# Mutations in a minibinder against a Pectinatus phosphotransferase

The target is phosphoenolpyruvate–glycerone phosphotransferase from Pectinatus, possibly a single domain of it.

Target sequence: MVGIVIVSHSLKAAEGIREIAAEMGKPGQPITAAGGSEDGRLGIDLDKVEAAIEAADKDDGVVLFVDLGSAIICADMIKNERKLNKKGIYVADAPVLEGAVIAAVEASLGSPVEKVLEVAAKVKNMPKL

Starting binder: REEAIEFLLDFLEKYADKNAFIYLLGARVLYFYAEDDDGNLELTDENRQRFKDAQERFNERLQ

Backbone model:
């Protein structure tokens, strides 16, 4: 089952998004949240992001959904960390909430990581109204 | 596609008389999967009836 990680500069934001996405998935869908600096303030702690990735990784790939400020940091981390790119770890190109919701549905259906990424990317074209 | 639509209809039937936010989220995702290129909802007759029935149950709680 594809793993899903929500990354935000705010842990509260990441956890709230994780809760909503988890409601859409089957029980046992691996969805984790990472956010906040080492001391719990607003920011990104790469060790926390890596731990969240490892917790969500069930050998079927991991997709990260990121807020505006986290996208560059997480993309650089994946590009520069050899051990992370060995497991098919990707940053999705989608709005963090809507993308995570769609990804939870696709992953729960048993879709491979390439399909999860493809469907989540289509969310950019989905009007809210 | 077909599997996602049936998964979401099961979801909507489960939540029609429970959490309203979760129901509406599921309905929006159903449209995401079931819309054709022109924005029309493309469902089989059976699945269209399932959606209609779930909507009626959901709407009853607004009264």
């Amino acid at each position: 089952m594809v793993g899903i990680v929500i990354v935000s500069h705010s842990l509260k934001a990441a956890e709230g998004i994780r809760e909503i996405a988890a409601e859409m998935g089957k029980p046992g869908q691996p969805i984790t949240a990472a956010g906040g600096s080492e001391d719990g303030r607003l920011g990104i702690d790469l060790d926390k992001v890596e731990a969240a990735i490892e917790a969500a990784d069930k050998d079927d790939g991991v997709v990260l959904f990121v807020d505006l400020g986290s996208a560059i940091i997480c993309a650089d981390m994946i590009k520069n960390e050899r051990k992370l790119n060995k497991k098919g770890i990707y940053v999705a190109d989608a709005p963090v909430l809507e993308g995570a919701v769609i990804a939870a549905v696709e992953a729960s259906l048993g879709s491979p990581v390439e399909k999860v990424l493809e469907v989540a990317a289509k969310v950019k074209n989905m009007p809210k109204l | 596609r077909e599997e996602a639509i049936e998964f979401l209809l099961d979801f909507l039937e489960k939540y029609a008389d429970k959490n309203a936010f979760i129901y509406l989220l599921g309905a929006r995702v159903l449209y995401f999967y079931a819309e054709d290129d022109d924005g029309n909802l493309e469902l089989t007759d059976e699945n269209r009836q399932r959606f209609k029935d779930a909507q009626e149950r959901f709407n009853e709680r607004l009264q």

All structures and mutation effects described here come from computational prediction, not measurement.

## The aromatic face and its edges

The first mutant carries I22→M in the binder's helix 2. Predicted affinity for the target is maintained. Methionine lies against target E23 as isoleucine does, and binder Y15 adds packing there. The position seems to accept either hydrophobic shape, and I22 stays.

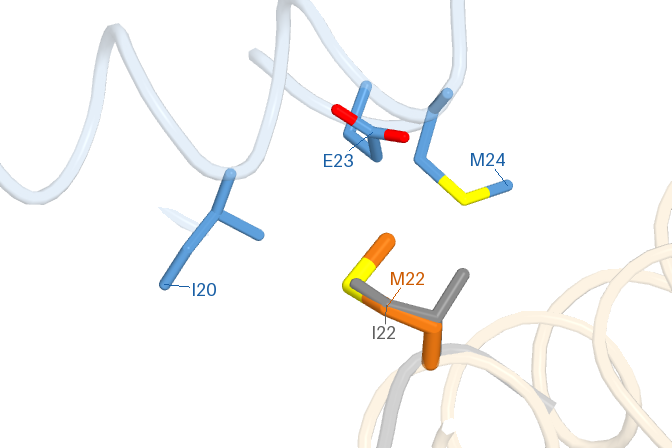
Binder I22→M near target I20, E23 and M24, with the old side chain gray, the new one orange and target residues blue. Each close-up shows one of several predicted models, with close polar atoms joined by dashes; the text follows the consensus of the predictions, so the two can differ.

Given F7→W, F32→M and Y33→L, predicted binding drops. The mutant cannot be placed reliably on the target, so its contacts are unknown. In the starting binder, F7 covers target K26, V105 and L109, while F32 sits among target I102, V119, K122, V123 and M126. Binder Y33 rests on target V105 and hydrogen-bonds to target E106, a bond leucine cannot make. Any of the changes could be responsible, and none is kept.

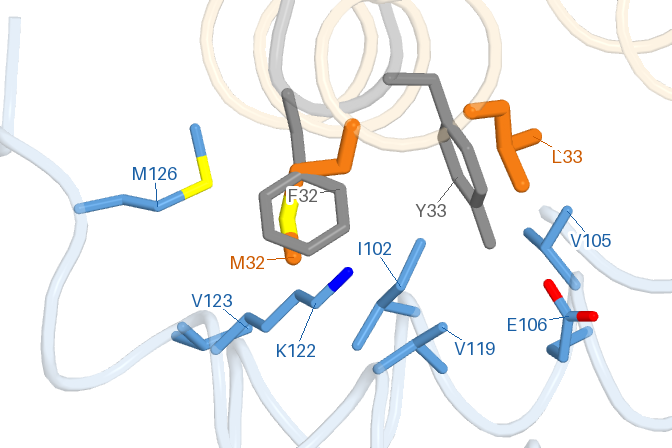
Binder F32→M and Y33→L with target I102, V105, E106, V119, K122, V123 and M126.

With L8→F and Y33→W applied, binding is predicted to be reduced. Again, no dependable binding geometry emerges. Binder L8, in helix 1, only grazes target M24 and V105, and Y33 also borders that valine. Enlarging both may crowd the area, and the starting design stands.

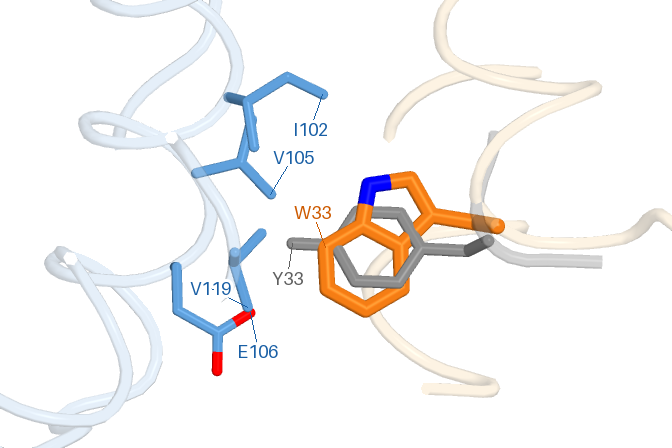
Binder Y33→W beside target I102, V105, E106 and V119.

For the A4→Q mutant, expected binding is on par with the best design so far. Alanine in helix 1 scarcely reaches target L109, whereas glutamine packs against it and hydrogen-bonds to target E106. Binder E3 also settles against that leucine. These additions bring no evident benefit, so A4 remains.

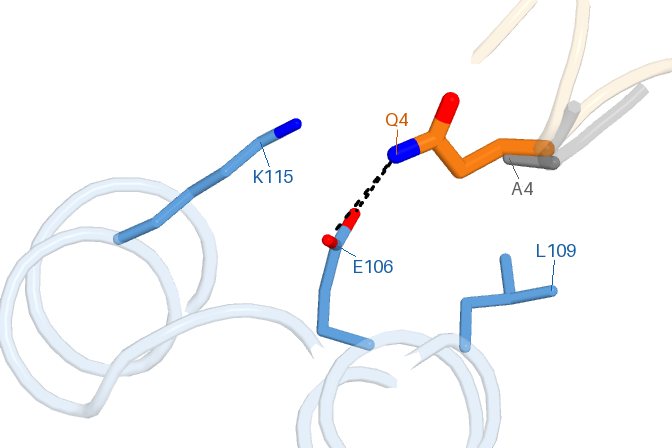
Binder A4→Q near target E106, L109 and K115.

The predicted outcome of R28→V with Y33→R is a loss of binding. The mutant's placement is uncertain. Binder R28 normally lies along target M126 and hydrogen-bonds to the backbone of target P127, and valine has neither the reach nor the polar tip for this. Arginine at 33 could in principle pair with target E106, but it gives up the ring against target V105. Both mutations are discarded.

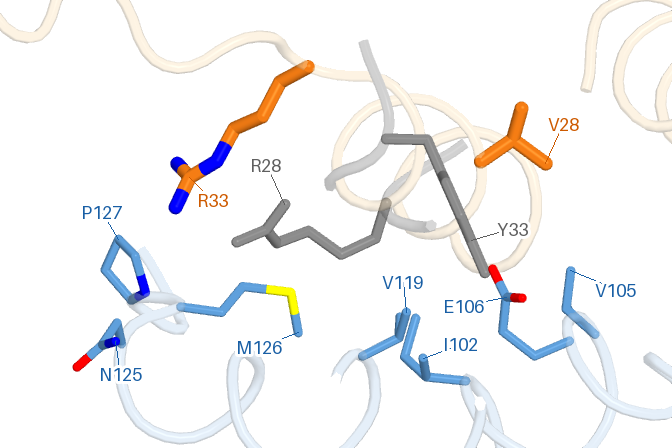
Binder Y33→R and R28→V, overlaid on the earlier design's pose, with target I102, V105, E106, V119 and N125 through P127.

## The target's E23–K26 segment and the binder's N-terminus

The next mutant combines I22→L and L24→E. Predicted affinity improves, making it the best design so far. Binder L22 takes over the packing against target E23, and binder F7 gains contact with target S108. Binder position 24 has no stable target contact before or after. Glutamate may suit that site better, and leucine favors helices more than isoleucine does, but the two effects cannot be separated.

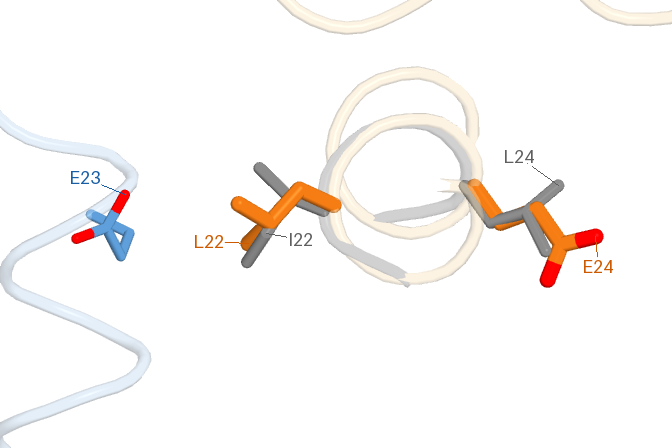
Binder I22→L and L24→E with target E23.

Given E3→T, F7→Y and Y15→K, modelled binding rises, and all three are carried forward. Binder Y7 keeps the ring against target K26, V105 and L109, while trading other packing for hydrogen bonds to the backbone of target M24 and K26. Binder K15 replaces tyrosine's hydrogen bond to target E23 with a salt bridge and a backbone hydrogen bond. Binder T3, like the glutamate before it, only brushes target L109. The new polar interactions are the likeliest explanation, though no mutant isolates them.

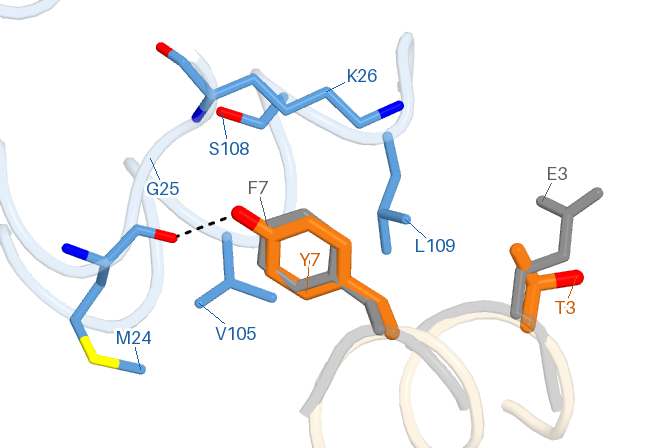
Binder F7→Y and E3→T with target M24, G25, K26, V105, S108 and L109.

With T3→I, F32→D and Y33→H applied, predicted binding is greatly reduced. No credible pose is found. Binder position 3 is marginal to the interface, but aspartate at 32 would put a short, charged side chain into the largely hydrophobic patch around target I102, V119 and V123. Histidine may also fall short of tyrosine's reach to target E106. The mutant is dropped.

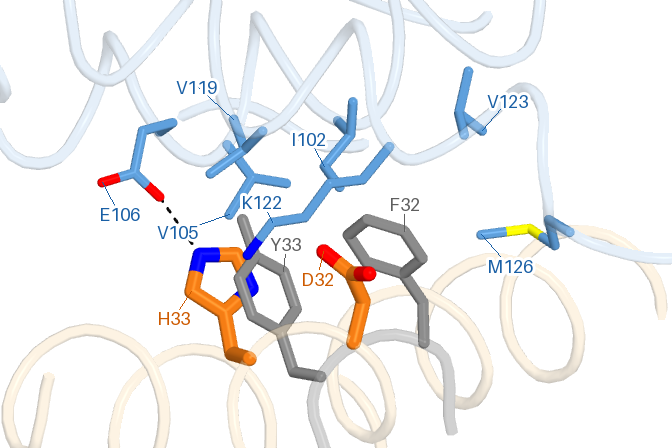
Binder F32→D and Y33→H with target I102, V105, E106, V119, K122, V123 and M126.

For the R1→S mutant, we expect stronger binding than for the best design so far, which it replaces. Neither residue at the binder's N-terminus holds a contact with the target. Binder K15 adds packing against target E23, but the contacts offer no direct explanation for the gain.

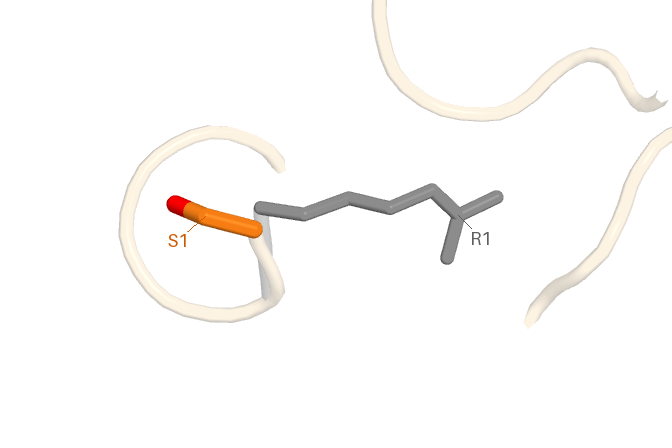
Binder R1→S, with no target residue close enough to be drawn.

## Helix 2 against the target's helices

The computed outcome of F21→M with G26→Y is weaker binding. Methionine loses the contact that binder F21 makes with target I20. Tyrosine, replacing a glycine that only skims target M24, packs against that residue and hydrogen-bonds to target E23, while binder K15 loses its packing on the same glutamate. The added ring may disturb its neighbors or fail to make up for the lost one. Neither mutation is kept.

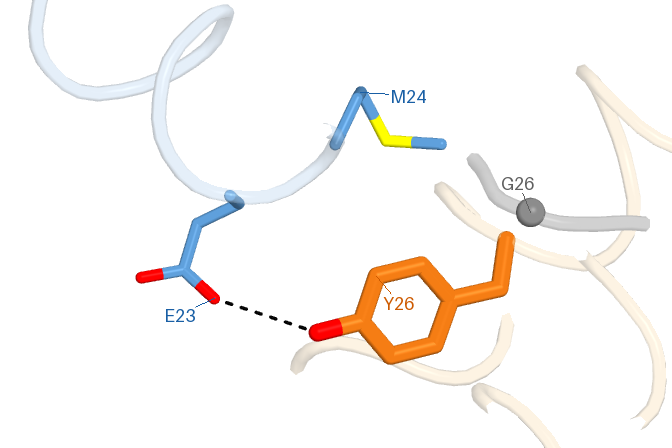
Binder G26→Y beside target E23 and M24.

Another mutant carries F11→Q, F21→W and Y33→W. Predicted affinity worsens sharply. Binder Q11 gives up phenylalanine's packing on target M24, and binder V29 loses hold of that methionine too. Binder W21 hardly reaches target I20, and K15 loses its packing and backbone bond to target E23. Binder W33 still hydrogen-bonds to target E106 but trades target V119 for I102. The weakened hydrophobic cover of target I20 and M24 plausibly contributes, and the mutant is set aside.

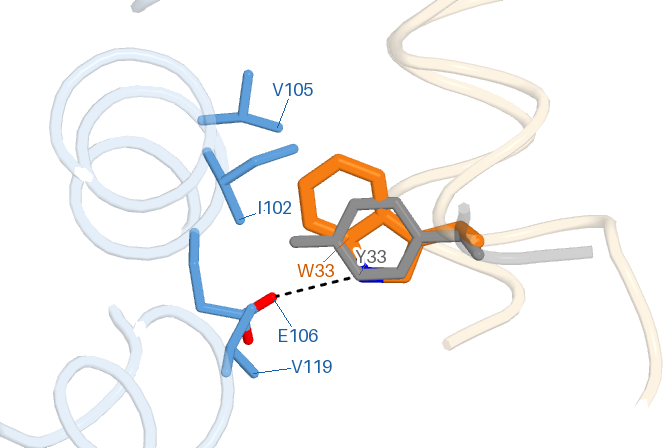
Binder Y33→W with target I102, V105, E106 and V119.

Given A4→V, L22→Y and F32→M, predicted binding drops. Binder V4 now packs on target L109, and Y22 extends from target E23 to I20. However, binder M32 retains only target I102 from the broad patch that phenylalanine covers. Binder V29 and Y33 also slip off target M24 and V105, respectively. A flexible chain probably fills this patch less well than a flat ring, and the best design so far is unchanged.

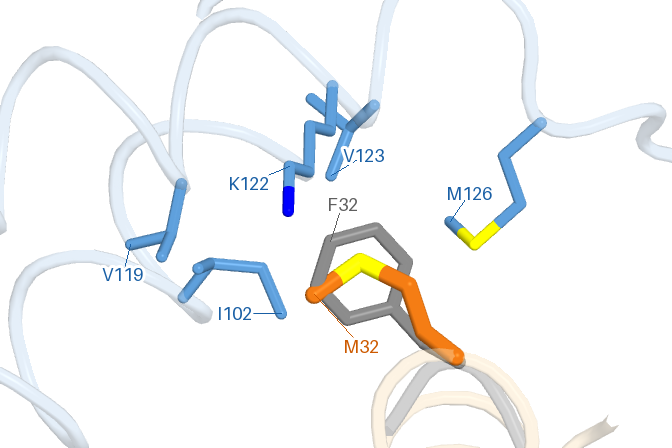
Binder F32→M with target I102, V119, K122, V123 and M126.

## The binder's periphery and the patch around target M24

With D10→G in helix 1 and R61→F in helix 3 applied, predicted binding is enhanced, and both are adopted. Neither position contacts the target steadily in either form, so the contacts leave the gain unexplained. Binder K15 actually loses its packing and backbone bond to target E23 while keeping the salt bridge, which suggests that those extra contacts are dispensable.

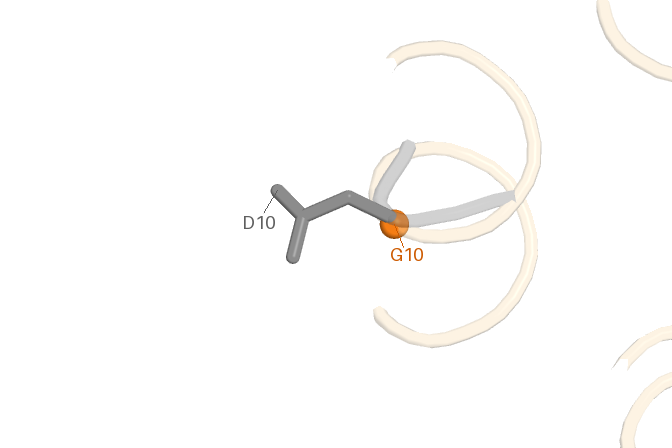
Binder D10→G, with no target residue near enough to be shown.

For the V29→A and F58→R mutant, expected binding is weaker than for the best design so far. Binder V29 packs between target M24 and I102, both of which alanine barely reaches. Binder position 58, in helix 3, stays off the interface. Lost packing or a change within the binder could contribute, despite new contacts from binder T3 and L8 to target L109 and V105. The pair is not kept.

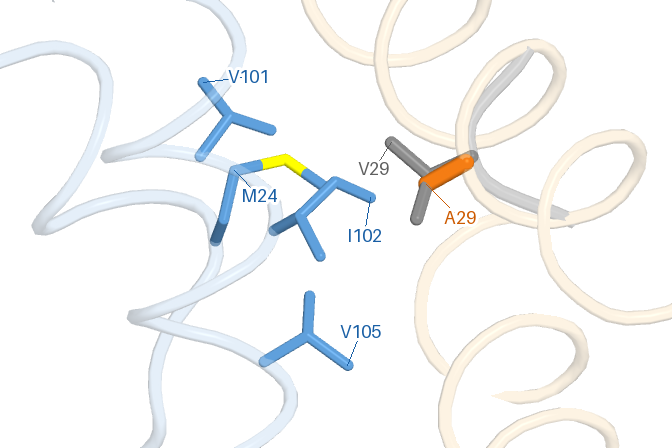
Binder V29→A near target M24, V101, I102 and V105.

The predicted outcome of L8→A with L25→M is a loss of binding. Binder M25 preserves leucine's contacts with target M24 and V101, whereas A8 loses the light touch on target M24 and V105. Binder T3 and Y7 gain packing on target L109 and M24, respectively. Alanine may leave a gap, or methionine may fit less snugly, and both leucines stay.

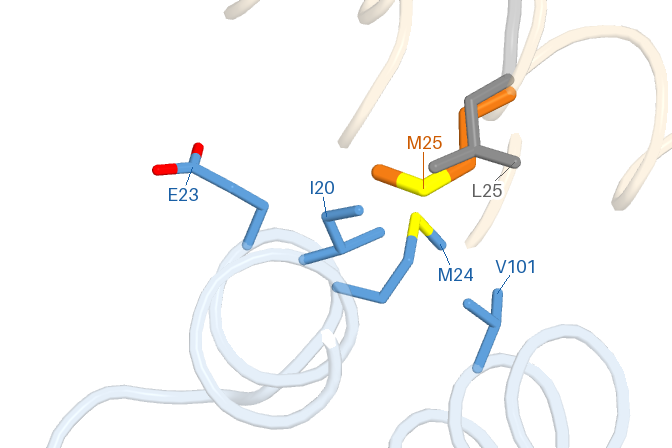
Binder L25→M with target I20, E23, M24 and V101.

A further mutant joins V29→A and F58→R with E35→A. Predicted affinity is maintained. Binder A29 again makes only faint contact with target M24 and I102, and binder L8 again gains target V105. Comparison with the earlier pair suggests that E35→A offsets their cost, although this loop position has no stable target contact to explain it. Valine at 29 therefore appears helpful but not essential. The mutant is not adopted.

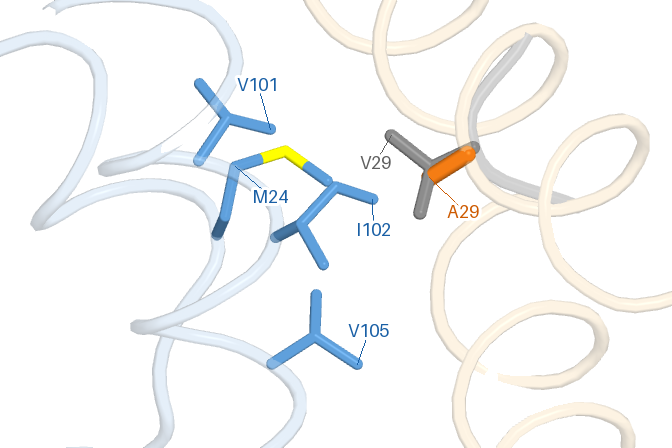
Binder V29→A with target M24, V101, I102 and V105.

Given K15→Y and L25→Y, modelled binding drops steeply, and neither is retained. Binder Y15 forfeits the salt bridge and only grazes target E23. Binder Y25 keeps target V101 but shifts from target M24 to I20, which binder F21 no longer contacts. Tyrosine at 15 is compatible with the starting interface, so crowding by the ring at 25 may add to the cost of the lost charge pair.

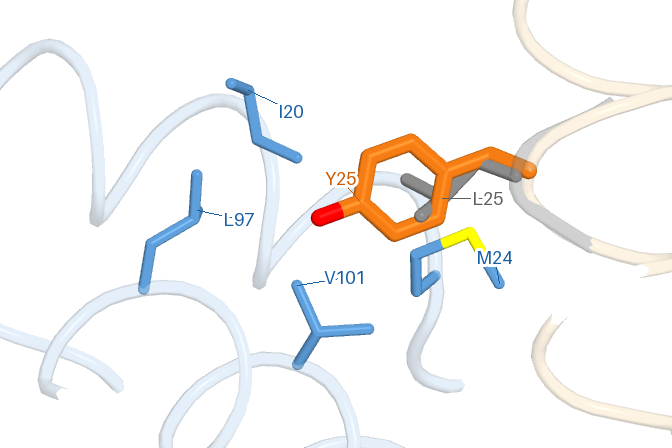
Binder L25→Y near target I20, M24, L97 and V101.

## The complete interface

The best design overall carries R1→S, E3→T, F7→Y, D10→G, Y15→K, I22→L, L24→E and R61→F. It is predicted to bind far better than the starting binder, with a confidently modelled interface.

Final binder: SETAIEYLLGFLEKKADKNAFLYELGARVLYFYAEDDDGNLELTDENRQRFKDAQERFNEFLQ

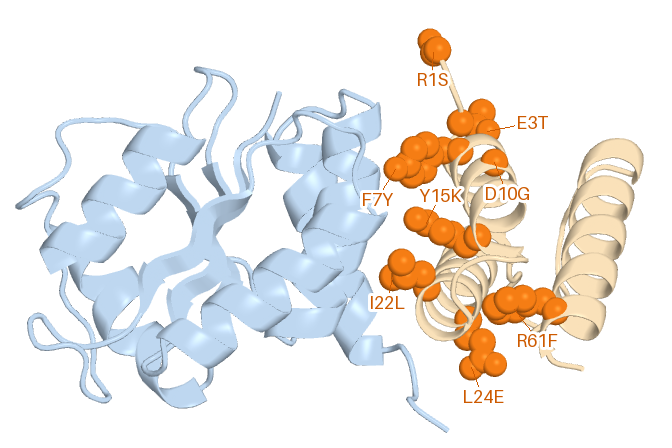
The final complex, with the target pale blue, the binder pale orange and side chains that differ from the start as orange spheres.

The predictions favor a hydrophobic center built mainly on the binder's helix 2. Binder F32 spreads its ring over target I102, V119, K122, V123 and M126, and Y33 covers target V105 and V119 while hydrogen-bonding to target E106. Every mutant that replaces either residue fares worse, though always alongside other mutations. Binder F11, L25 and V29 surround target M24 with aromatic and compact aliphatic side chains, and F21 covers target I20.

At the rim, the predictions favor polar groups with specific partners. Binder Y7 bonds to the backbone of target M24, G25 and K26, and R28 to that of target P127. Salt bridges link binder K15 to target E23 and binder E2 to target K26, while an aliphatic residue at binder position 22 lies against target E23.

The modelled results argue against mutation sets that put charge or a flexible chain at binder position 32, crowd positions 25 and 26 with rings, or strip the hydrophobic cover from target I20 and M24. Extra contacts alone do not ensure stronger predicted binding, and some gains come from positions that make no steady contact with the target.